# Reshaping a nanobody against a bacterial dUTPase

Our target was deoxyuridine 5'-triphosphate nucleotidohydrolase from Pseudomonadota, the enzyme that splits dUTP into dUMP and pyrophosphate. The site was a patch of beta strands and neighbouring loops, where hydrophobic side chains lay among polar groups.

The target sequence: MKSVDLKILDARMREYLPAYATPGSAGLDLRACTEASLVIEPGQTVLVPTGLAIHIGDPRYAAMILPRSGLGHKHGIVLGNLVGLIDSDYQGQLMVSTWNRGTQPFTLDPMERLAQLVIVPVQQVAFNVVEDFDASERGAGGFGSTGRG

The starting binder, a 126-residue nanobody: QVQLVESGGGSVQAGGSLRLSCAASGNISSIQVFGWFRQAPGKEREGVAALLTGGGRTYYADSVKGRFTVSLDNAKNTVYLQMNSLKPEDTALYYCAAVGADRQPDLFKAKDYDYWGQGTQVTVSA

Backbone model:
């Protein structure tokens, strides 16, 4: 099990700490750590605090903030940045860029589940700049390789 | 395409108070965060306070908690920094800043802010 440091920025979050619901769960709930309900108008993007910060500290991993399917599908509540990418050295509060792509106002209540956090392995790379690729059986024909024949 | 104009700087004795103002204009509906930064001579620019425009939640650096208050007047599109119990170490050039980009901002990192004012000087004498 990968260990990730968690800092509680709002004391209320002690009662709402993210946890995996089942052994197979990929995501951890993030909640709207707000004082009062927010109305998000159609087309509006609002930056919503979660009351939590993480520090991954290991560049082999990153986190992603993803929308909840129910909110996205039924209410048009998604992320303004589509996916929130959290670098391993980021230590600031996790924020949810919340975009109402729907046609109706949406009311976001305090502590409502808003998004989910997924920890993912990632690989940094260095580029070796080349003029051509080495030949392979597939070559440049990945999009219908028989078209040259 | 946001302009920020600070005012309210000046000189004050230790223990005194000042209120800084930052008038925002332009595409202000896109602003997600207002922040206050300061830079003392020979030091890095540091974040002191931030306000999220959605819901009005405020955040403060440890060095100013309990003494500084950030607030927003939506009708005037003006952000304020009320500075109480001022100390000589609060002497700095104070900047208003804003975030409008859809990314994960660290509220106290200057590099994460898109728009900046010109700064207003605060001098606190012993």
């Amino acid at each position: 099990m990968k260990s990730v440091d968690l800092k509680i920025l709002d004391a209320r979050m002690r009662e709402y700490l993210p946890a995996y619901a089942t052994p197979g769960s990929a995501g951890l709930d993030l909640r709207a750590c707000t004082e009062a309900s927010l109305v998000i108008e159609p087309g509006q993007t609002v930056l919503v605090p979660t009351g939590l910060a993480i520090h991954i500290g290991d560049p082999r991993y990153a986190a992603m903030i993803l929308p909840r399917s129910g909110l996205g599908h039924k209410h048009g509540i998604v992320l303004g940045n589509l996916v929130g990418l959290i670098d391993s050295d980021y230590q600031g509060q996790l924020m949810v860029s919340t975009w109402n792509r729907g046609t109706q106002p949406f009311t976001l209540d305090p502590m409502e589940r808003l998004a989910q956090l997924v920890i993912v392995p990632v690989q940094q790379v260095a580029f070796n700049v080349v003029e051509d690729f080495d030949a392979s059986e597939r070559g440049a024909g990945g999009f219908g390789s028989t078209g040259r024949g | 395409q946001v302009q920020l104009v600070e005012s309210g700087g000046g000189s004050v004795q230790a223990g005194g108070s000042l209120r800084l103002s930052c008038a925002a204009s332009g595409n202000i509906s896109s602003i997600q965060v207002f922040g206050w930064f300061r830079q003392a001579p020979g030091k890095e620019r540091e974040g002191v306070a931030a306000l999220l425009t959605g819901g009005g939640r405020t955040y403060y650096a440890d060095s100013v908690k309990g003494r500084f208050t950030v607030s927003l007047d939506n009708a005037k599109n003006t952000v304020y920094l009320q500075m109480n119990s001022l100390k000589p170490e609060d002497t700095a050039l104070y900047y208003c800043a804003a975030v409008g980009a859809d990314r994960q901002p660290d509220l106290f990192k200057a590099k994460d802010y898109d728009y900046w004012g010109q700064g207003t000087q605060v001098t606190v004498s012993a």

I'll number residues sequentially along each chain, without an antibody numbering scheme. Every structure here was predicted, and every verdict on binding was computed from those models rather than measured.

The target's strands presented V46, L47, P49, I86, M95 and S97, while its loops supplied T34, N81 and the stretch from Y90 to L94. The nanobody initially met this surface with Q32 of CDR1, with L52, R57 and Y59 of CDR2, and with Q104, P105 and L107 of CDR3. Each round made one substitution in the best design so far, which I'll call the reference.

## Round 1: P105V

Relative to the starting reference, P105V was predicted to bind far worse. This CDR3 proline had rested against target L47, with its backbone hydrogen-bonded to target Y90. The valine variant had no reliable placement on the target, so I can only suggest that the loop needed proline's rigidity in this setting. We kept the starting design.

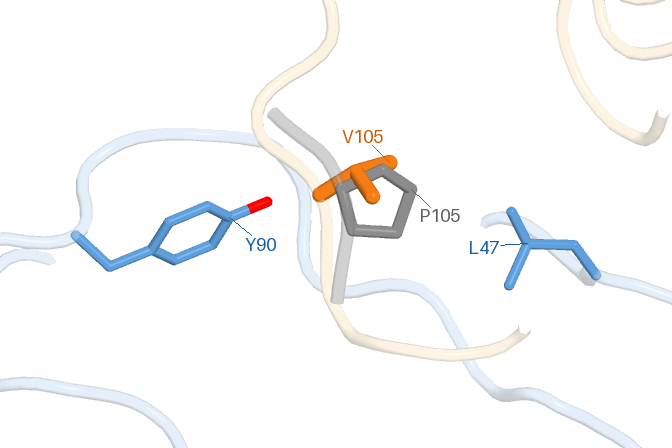
P105V near target L47 and Y90, with the old side chain in gray, the new one in orange and target residues in blue. Throughout, dashed lines are the polar contacts of just the one model drawn; the text goes by what most predictions agree on, which may be fewer bonds.

## Round 2: R57F

Following R57F, the modelled complex was more stable, and this became the reference. In CDR2, the arginine had formed salt bridges with target D10 and E35 and a hydrogen bond to the backbone of C33, but it also sat near the target's positively charged R12. Phenylalanine instead lay against target T34 and P49.

Elsewhere, binder L52 gained contact with target L47 and binder P105 with target M95, while binder Q32 lost its hold on target T45 and L47. Nonpolar packing and relief from charge repulsion may together have outweighed the lost polar bonds.

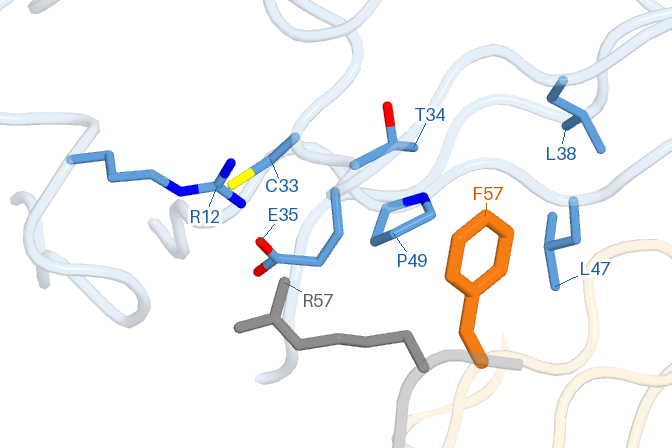
R57F among target R12, C33, T34, E35 and P49.

## Round 3: Q104L

With Q104L in place, the binder was predicted to underperform the reference by a wide margin. This CDR3 glutamine had nestled among target residues including I86, Y90 and M95, and hydrogen-bonded to the M95 backbone. Leucine might seem suited to such greasy neighbours, but its side chain cannot make that bond, which may be why no convincing complex emerged. Glutamine stayed.

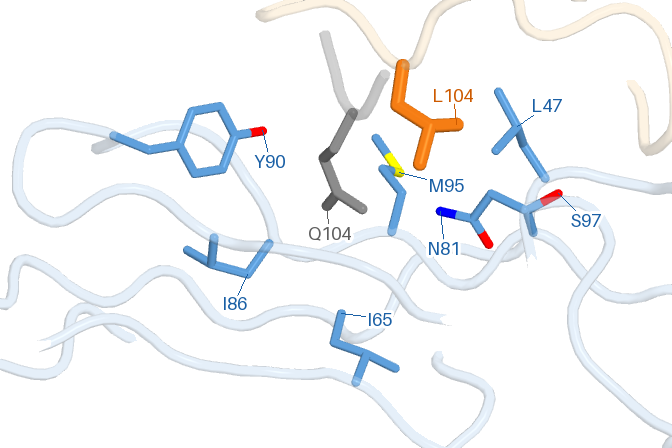
Q104L with surrounding target residues, including I86, Y90 and M95.

## Round 4: D106T

Predicted binding after D106T was far worse than that of the reference, so we kept aspartate. From CDR3, it had fitted against target Y90 and G92. Threonine only grazed Y90, and the neighbouring binder P105 lost its contact with target M95. A side chain that branches close to the backbone may have fitted this target loop poorly.

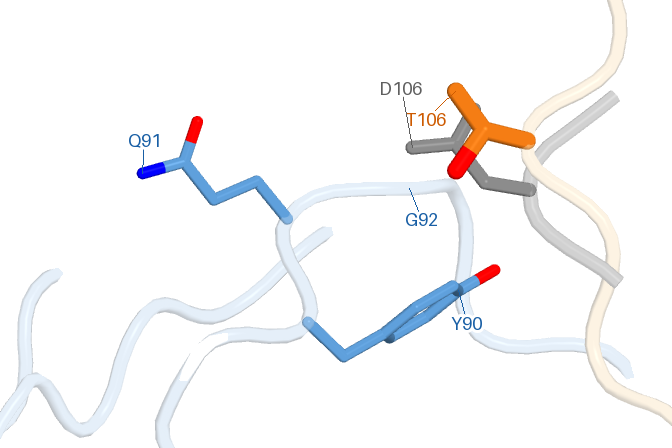
D106T beside target Y90, Q91 and G92.

## Round 5: G55S

Relative to the reference, G55S was expected to bind far worse, and it was dropped. The CDR2 glycine had brushed target L38 and V46, and serine added only a light touch on L47. Binder F57 gained contact with target E35, while binder P105 lost target M95. These modest shifts hardly explained the penalty; perhaps the turn needed a backbone shape that glycine adopts more easily.

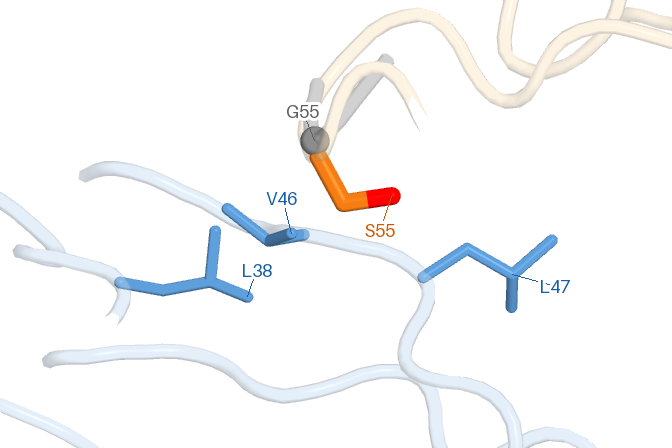
G55S near target L38, V46 and L47.

## Round 6: D106S

Following D106S, the complex was computed to be less stable. Serine merely skimmed target Y90 and G92, where aspartate had sat snugly, and binder P105 again lost target M95. Notice that serine is unbranched, so branching could not be the whole story at this position. Both replacements removed the carboxylate, whose size or charge may have helped organize the loop. Aspartate remained.

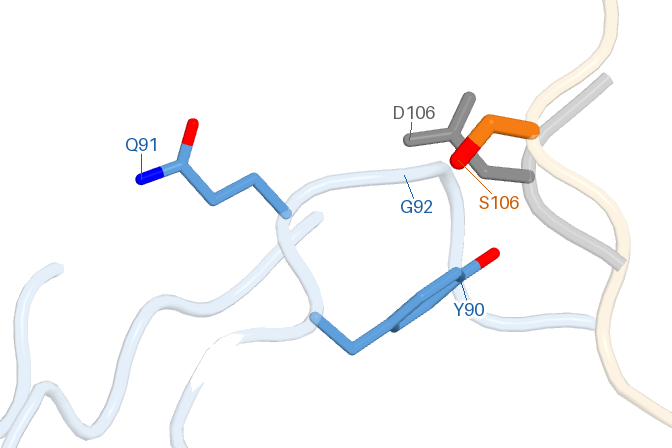
D106S alongside target Y90, Q91 and G92.

## Round 7: G54L

With G54L in place, the binder fell far below the reference in predicted binding. This CDR2 glycine had been just within reach of target Q44 and V46, and the leucine variant could not be placed with confidence. A bulky side chain might have crowded the target strand or strained the binder's turn. We kept glycine.

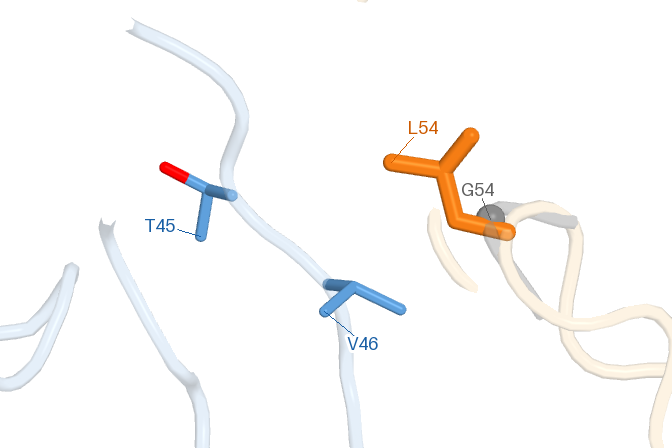
G54L near target T45 and V46.

## Round 8: P105V

Predicted binding after P105V was better than that of the reference, and we carried R57F+P105V forward. Valine preserved the backbone hydrogen bond to target Y90 but gave up proline's contact with target M95. Binder D102 gained hydrogen bonds to target S97 and the backbone of N81, while binder L52 slipped away from target L47.

Remember that this very substitution fared badly in round 1, and the only difference in background was R57F. One reading is that, with CDR2 seated differently, releasing the proline let CDR3 settle into new polar contacts.

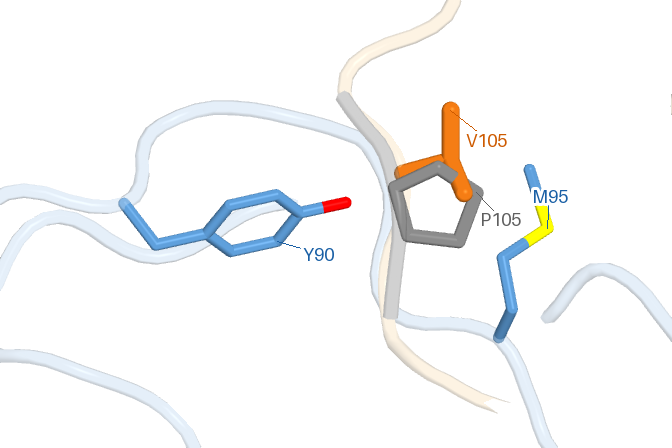
P105V beside target Y90 and M95.

## Round 9: L52V

Relative to the reference, L52V was predicted to bind far worse. The CDR2 leucine had leaned on target M95, whereas the shorter valine met target L47 instead. Binder L107 lost M95 as well, suggesting that leucine's reach helped hold a hydrophobic cluster together around that methionine. Leucine stayed.

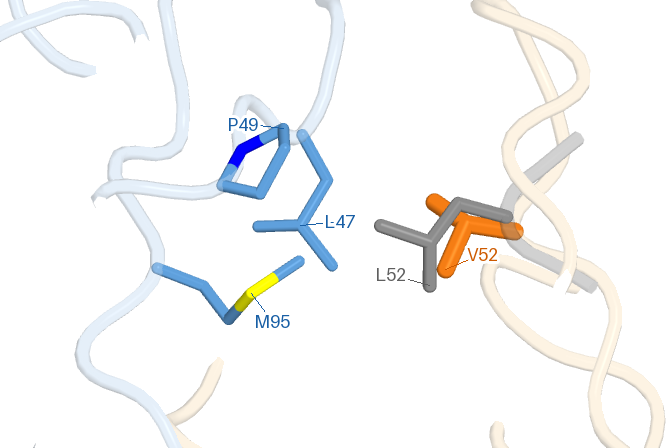
L52V among target L47, P49 and M95.

## Round 10: D114E

Following D114E, the modelled complex was about equally stable. Neither acid at this CDR3 position made lasting contact with the target. Binder D102 did lose its interactions with target N81 and S97, at no evident cost, which should make us cautious about crediting them for the gain in round 8. The reference was unchanged.

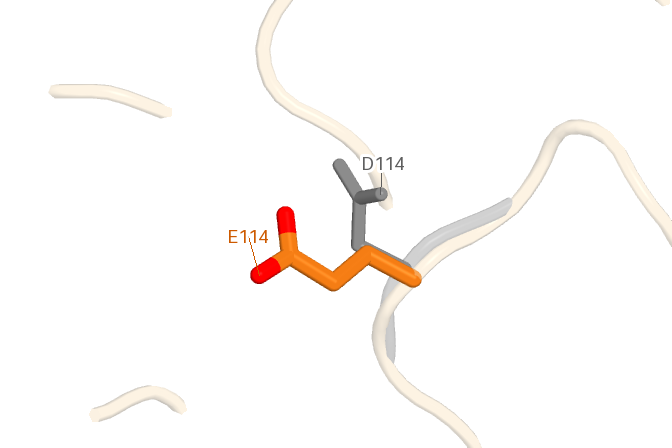
D114E, with no target residue close enough to be drawn.

## Round 11: Y59Q

With Y59Q in place, the binder was expected to underperform the reference badly. By this stage, the CDR2 tyrosine only lightly touched target P49 and Q93. Glutamine made a hydrogen bond to Q93, while binder D102 lost its grip on target N81. The new bond apparently could not make up for removing the aromatic ring, and we kept tyrosine.

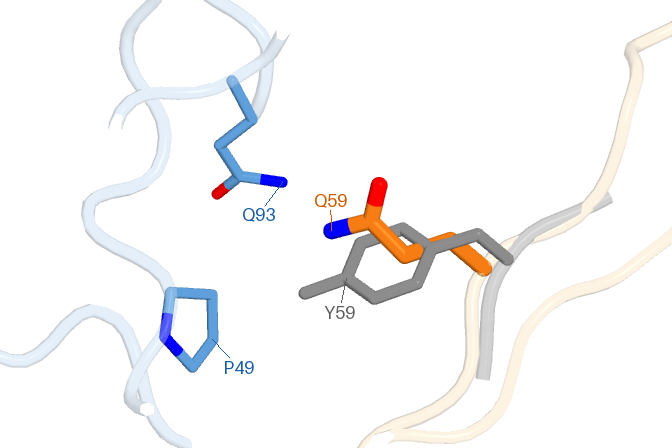
Y59Q near target P49 and Q93.

## Round 12: L52R

Computed binding after L52R was far worse than that of the reference. Where leucine had rested on target M95, arginine yielded no trustworthy bound arrangement. Its long, charged side chain was probably a poor match for the nonpolar patch of target L47, P49 and M95. Again, we kept leucine.

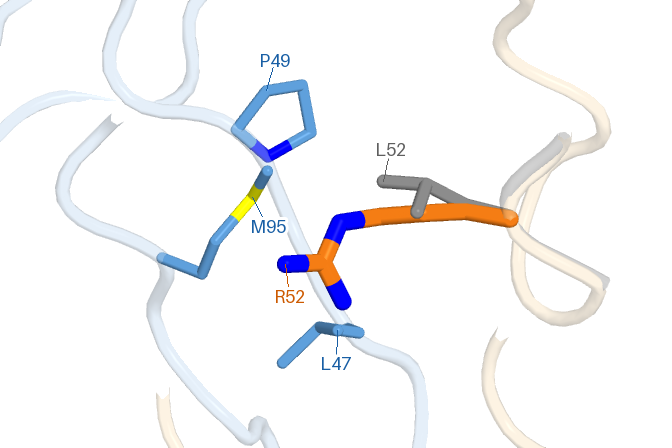
L52R laid onto the earlier design's pose, with target L47, P49 and M95.

## Round 13: Q32M

Relative to the reference, Q32M was predicted to bind about the same. The CDR1 glutamine had been only loosely in touch with target T45 and L47. Methionine settled against L47, and binder L52 regained contact with that same residue. The extra hydrophobic packing brought no clear benefit, so the substitution was not carried forward.

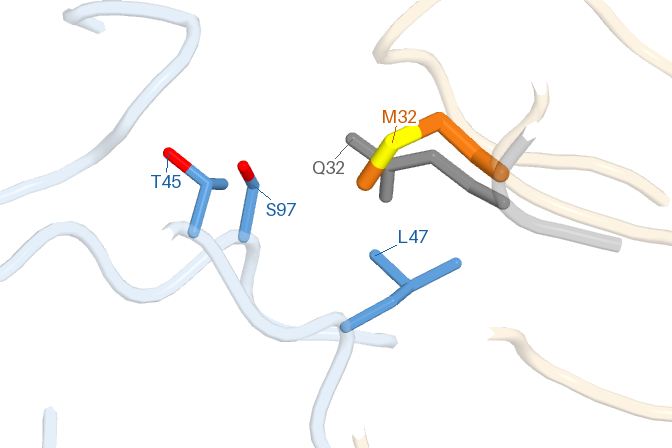
Q32M near target T45, L47 and S97.

## Round 14: Y59D

Following Y59D, the predicted complex was less stable, and the reference stood. Aspartate kept a faint contact with target Q93 but no longer reached P49. Binder L52 gained target L47, while binder F57 lost target T34. As with glutamine, a smaller polar side chain seemed a poor substitute for the ring.

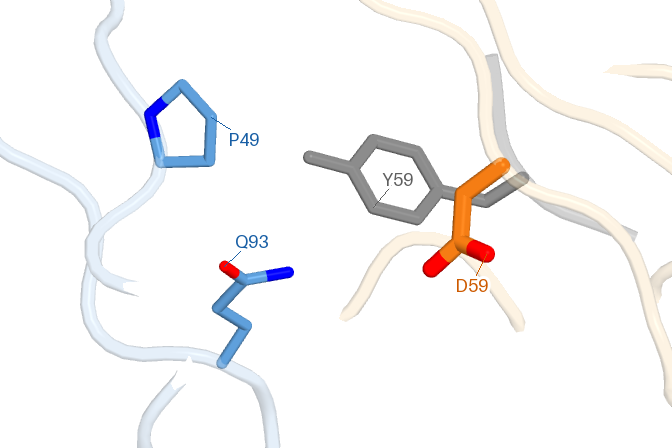
Y59D beside target P49 and Q93.

## Round 15: Q104H

With Q104H in place, the binder was predicted to trail far behind the reference. Glutamine had combined packing against target I86, Y90 and M95 with its hydrogen bond to the M95 backbone, whereas histidine left the binding geometry uncertain. Histidine can form hydrogen bonds too, so I infer that this position also depended on the reach and shape of glutamine, which we retained.

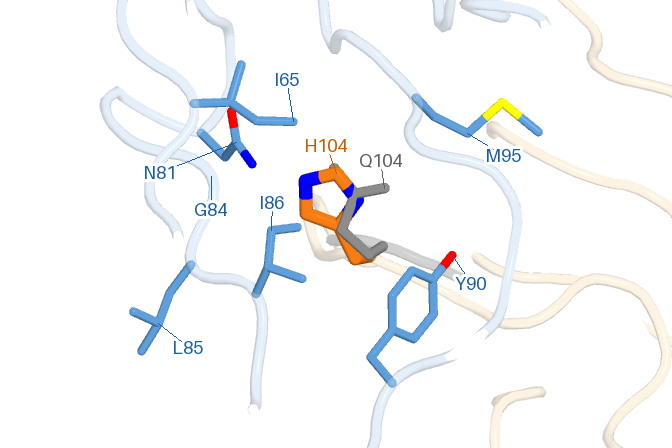
Q104H with nearby target residues, including N81, I86, Y90 and M95.

## Round 16: Y59F

Predicted binding after Y59F was better than that of the reference, and the substitution was adopted. Tyrosine had only brushed target P49 and Q93; phenylalanine sat against P49, and binder L52 regained target L47. Removing the hydroxyl probably let the ring settle onto the proline, a common partner for aromatic side chains. That reading also fitted the poor showing of glutamine and aspartate here.

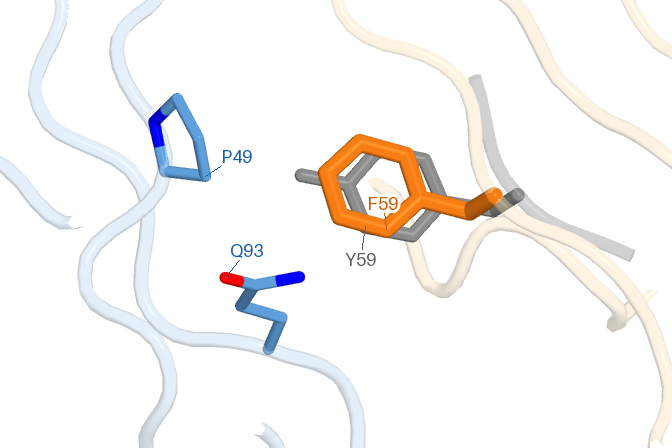
Y59F alongside target P49 and Q93.

## Round 17: K109R

Relative to the reference, K109R was expected to bind about the same. Neither lysine nor arginine at this CDR3 position engaged the target consistently, and the positive charge was preserved, so presumably little changed at the interface. We kept lysine.

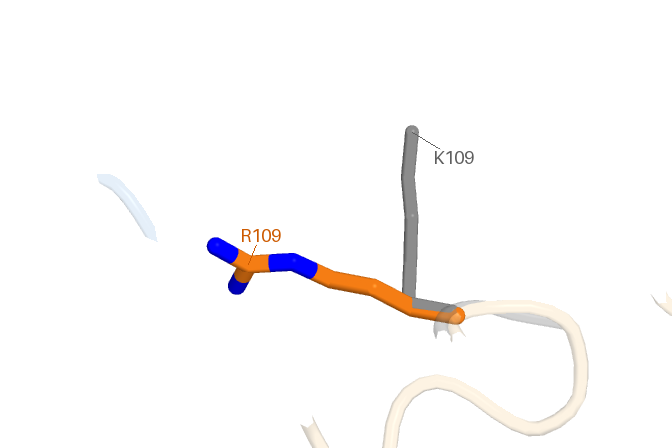
K109R, with no target residue near enough to be shown.

## What the predictions favored

The best design overall was R57F+Y59F+P105V. It had a confidently modelled interface and was predicted to bind far better than the starting nanobody.

Its sequence: QVQLVESGGGSVQAGGSLRLSCAASGNISSIQVFGWFRQAPGKEREGVAALLTGGGFTFYADSVKGRFTVSLDNAKNTVYLQMNSLKPEDTALYYCAAVGADRQVDLFKAKDYDYWGQGTQVTVSA

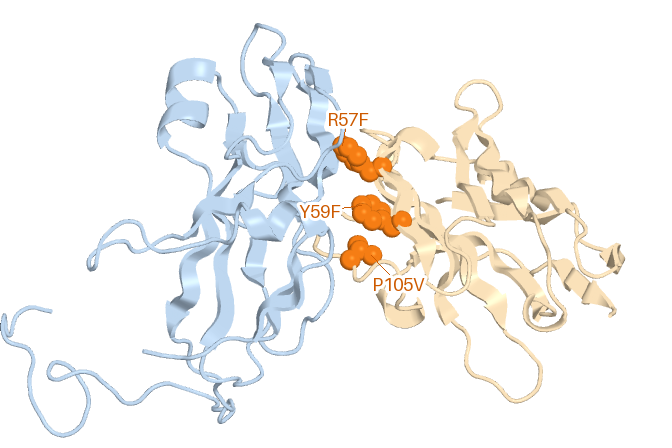
The whole final complex, with the target in pale blue, the binder in pale orange and the side chains changed by R57F+Y59F+P105V as orange spheres.

So what did this target want? In CDR2, the predictions favored nonpolar side chains of the right size: L52 reaching target L47 and M95, F57 against target T34 and P49, and F59 also against P49. Between them, glycine was preferred to the replacements tried at binder positions 54 and 55.

In CDR3, they favored precisely placed polar groups amid the packing. Binder Q104 lay against target I86, Y90 and M95 while hydrogen-bonding to the M95 backbone. Binder D106 fitted against target G92, and binder L107 covered target M95. Binder D102 bonded to target N81 and S97, although those bonds appeared dispensable. Valine at binder position 105 kept the backbone bond to target Y90, but was favored only once F57 was present.

The substitutions tried at binder positions 32, 109 and 114 made little difference. The changes to avoid, by these predictions, were shortening or charging L52, adding side chains to the glycine turn, trading the ring at 59 for a smaller polar group, shrinking D106 to serine or threonine, and giving up the amide of Q104.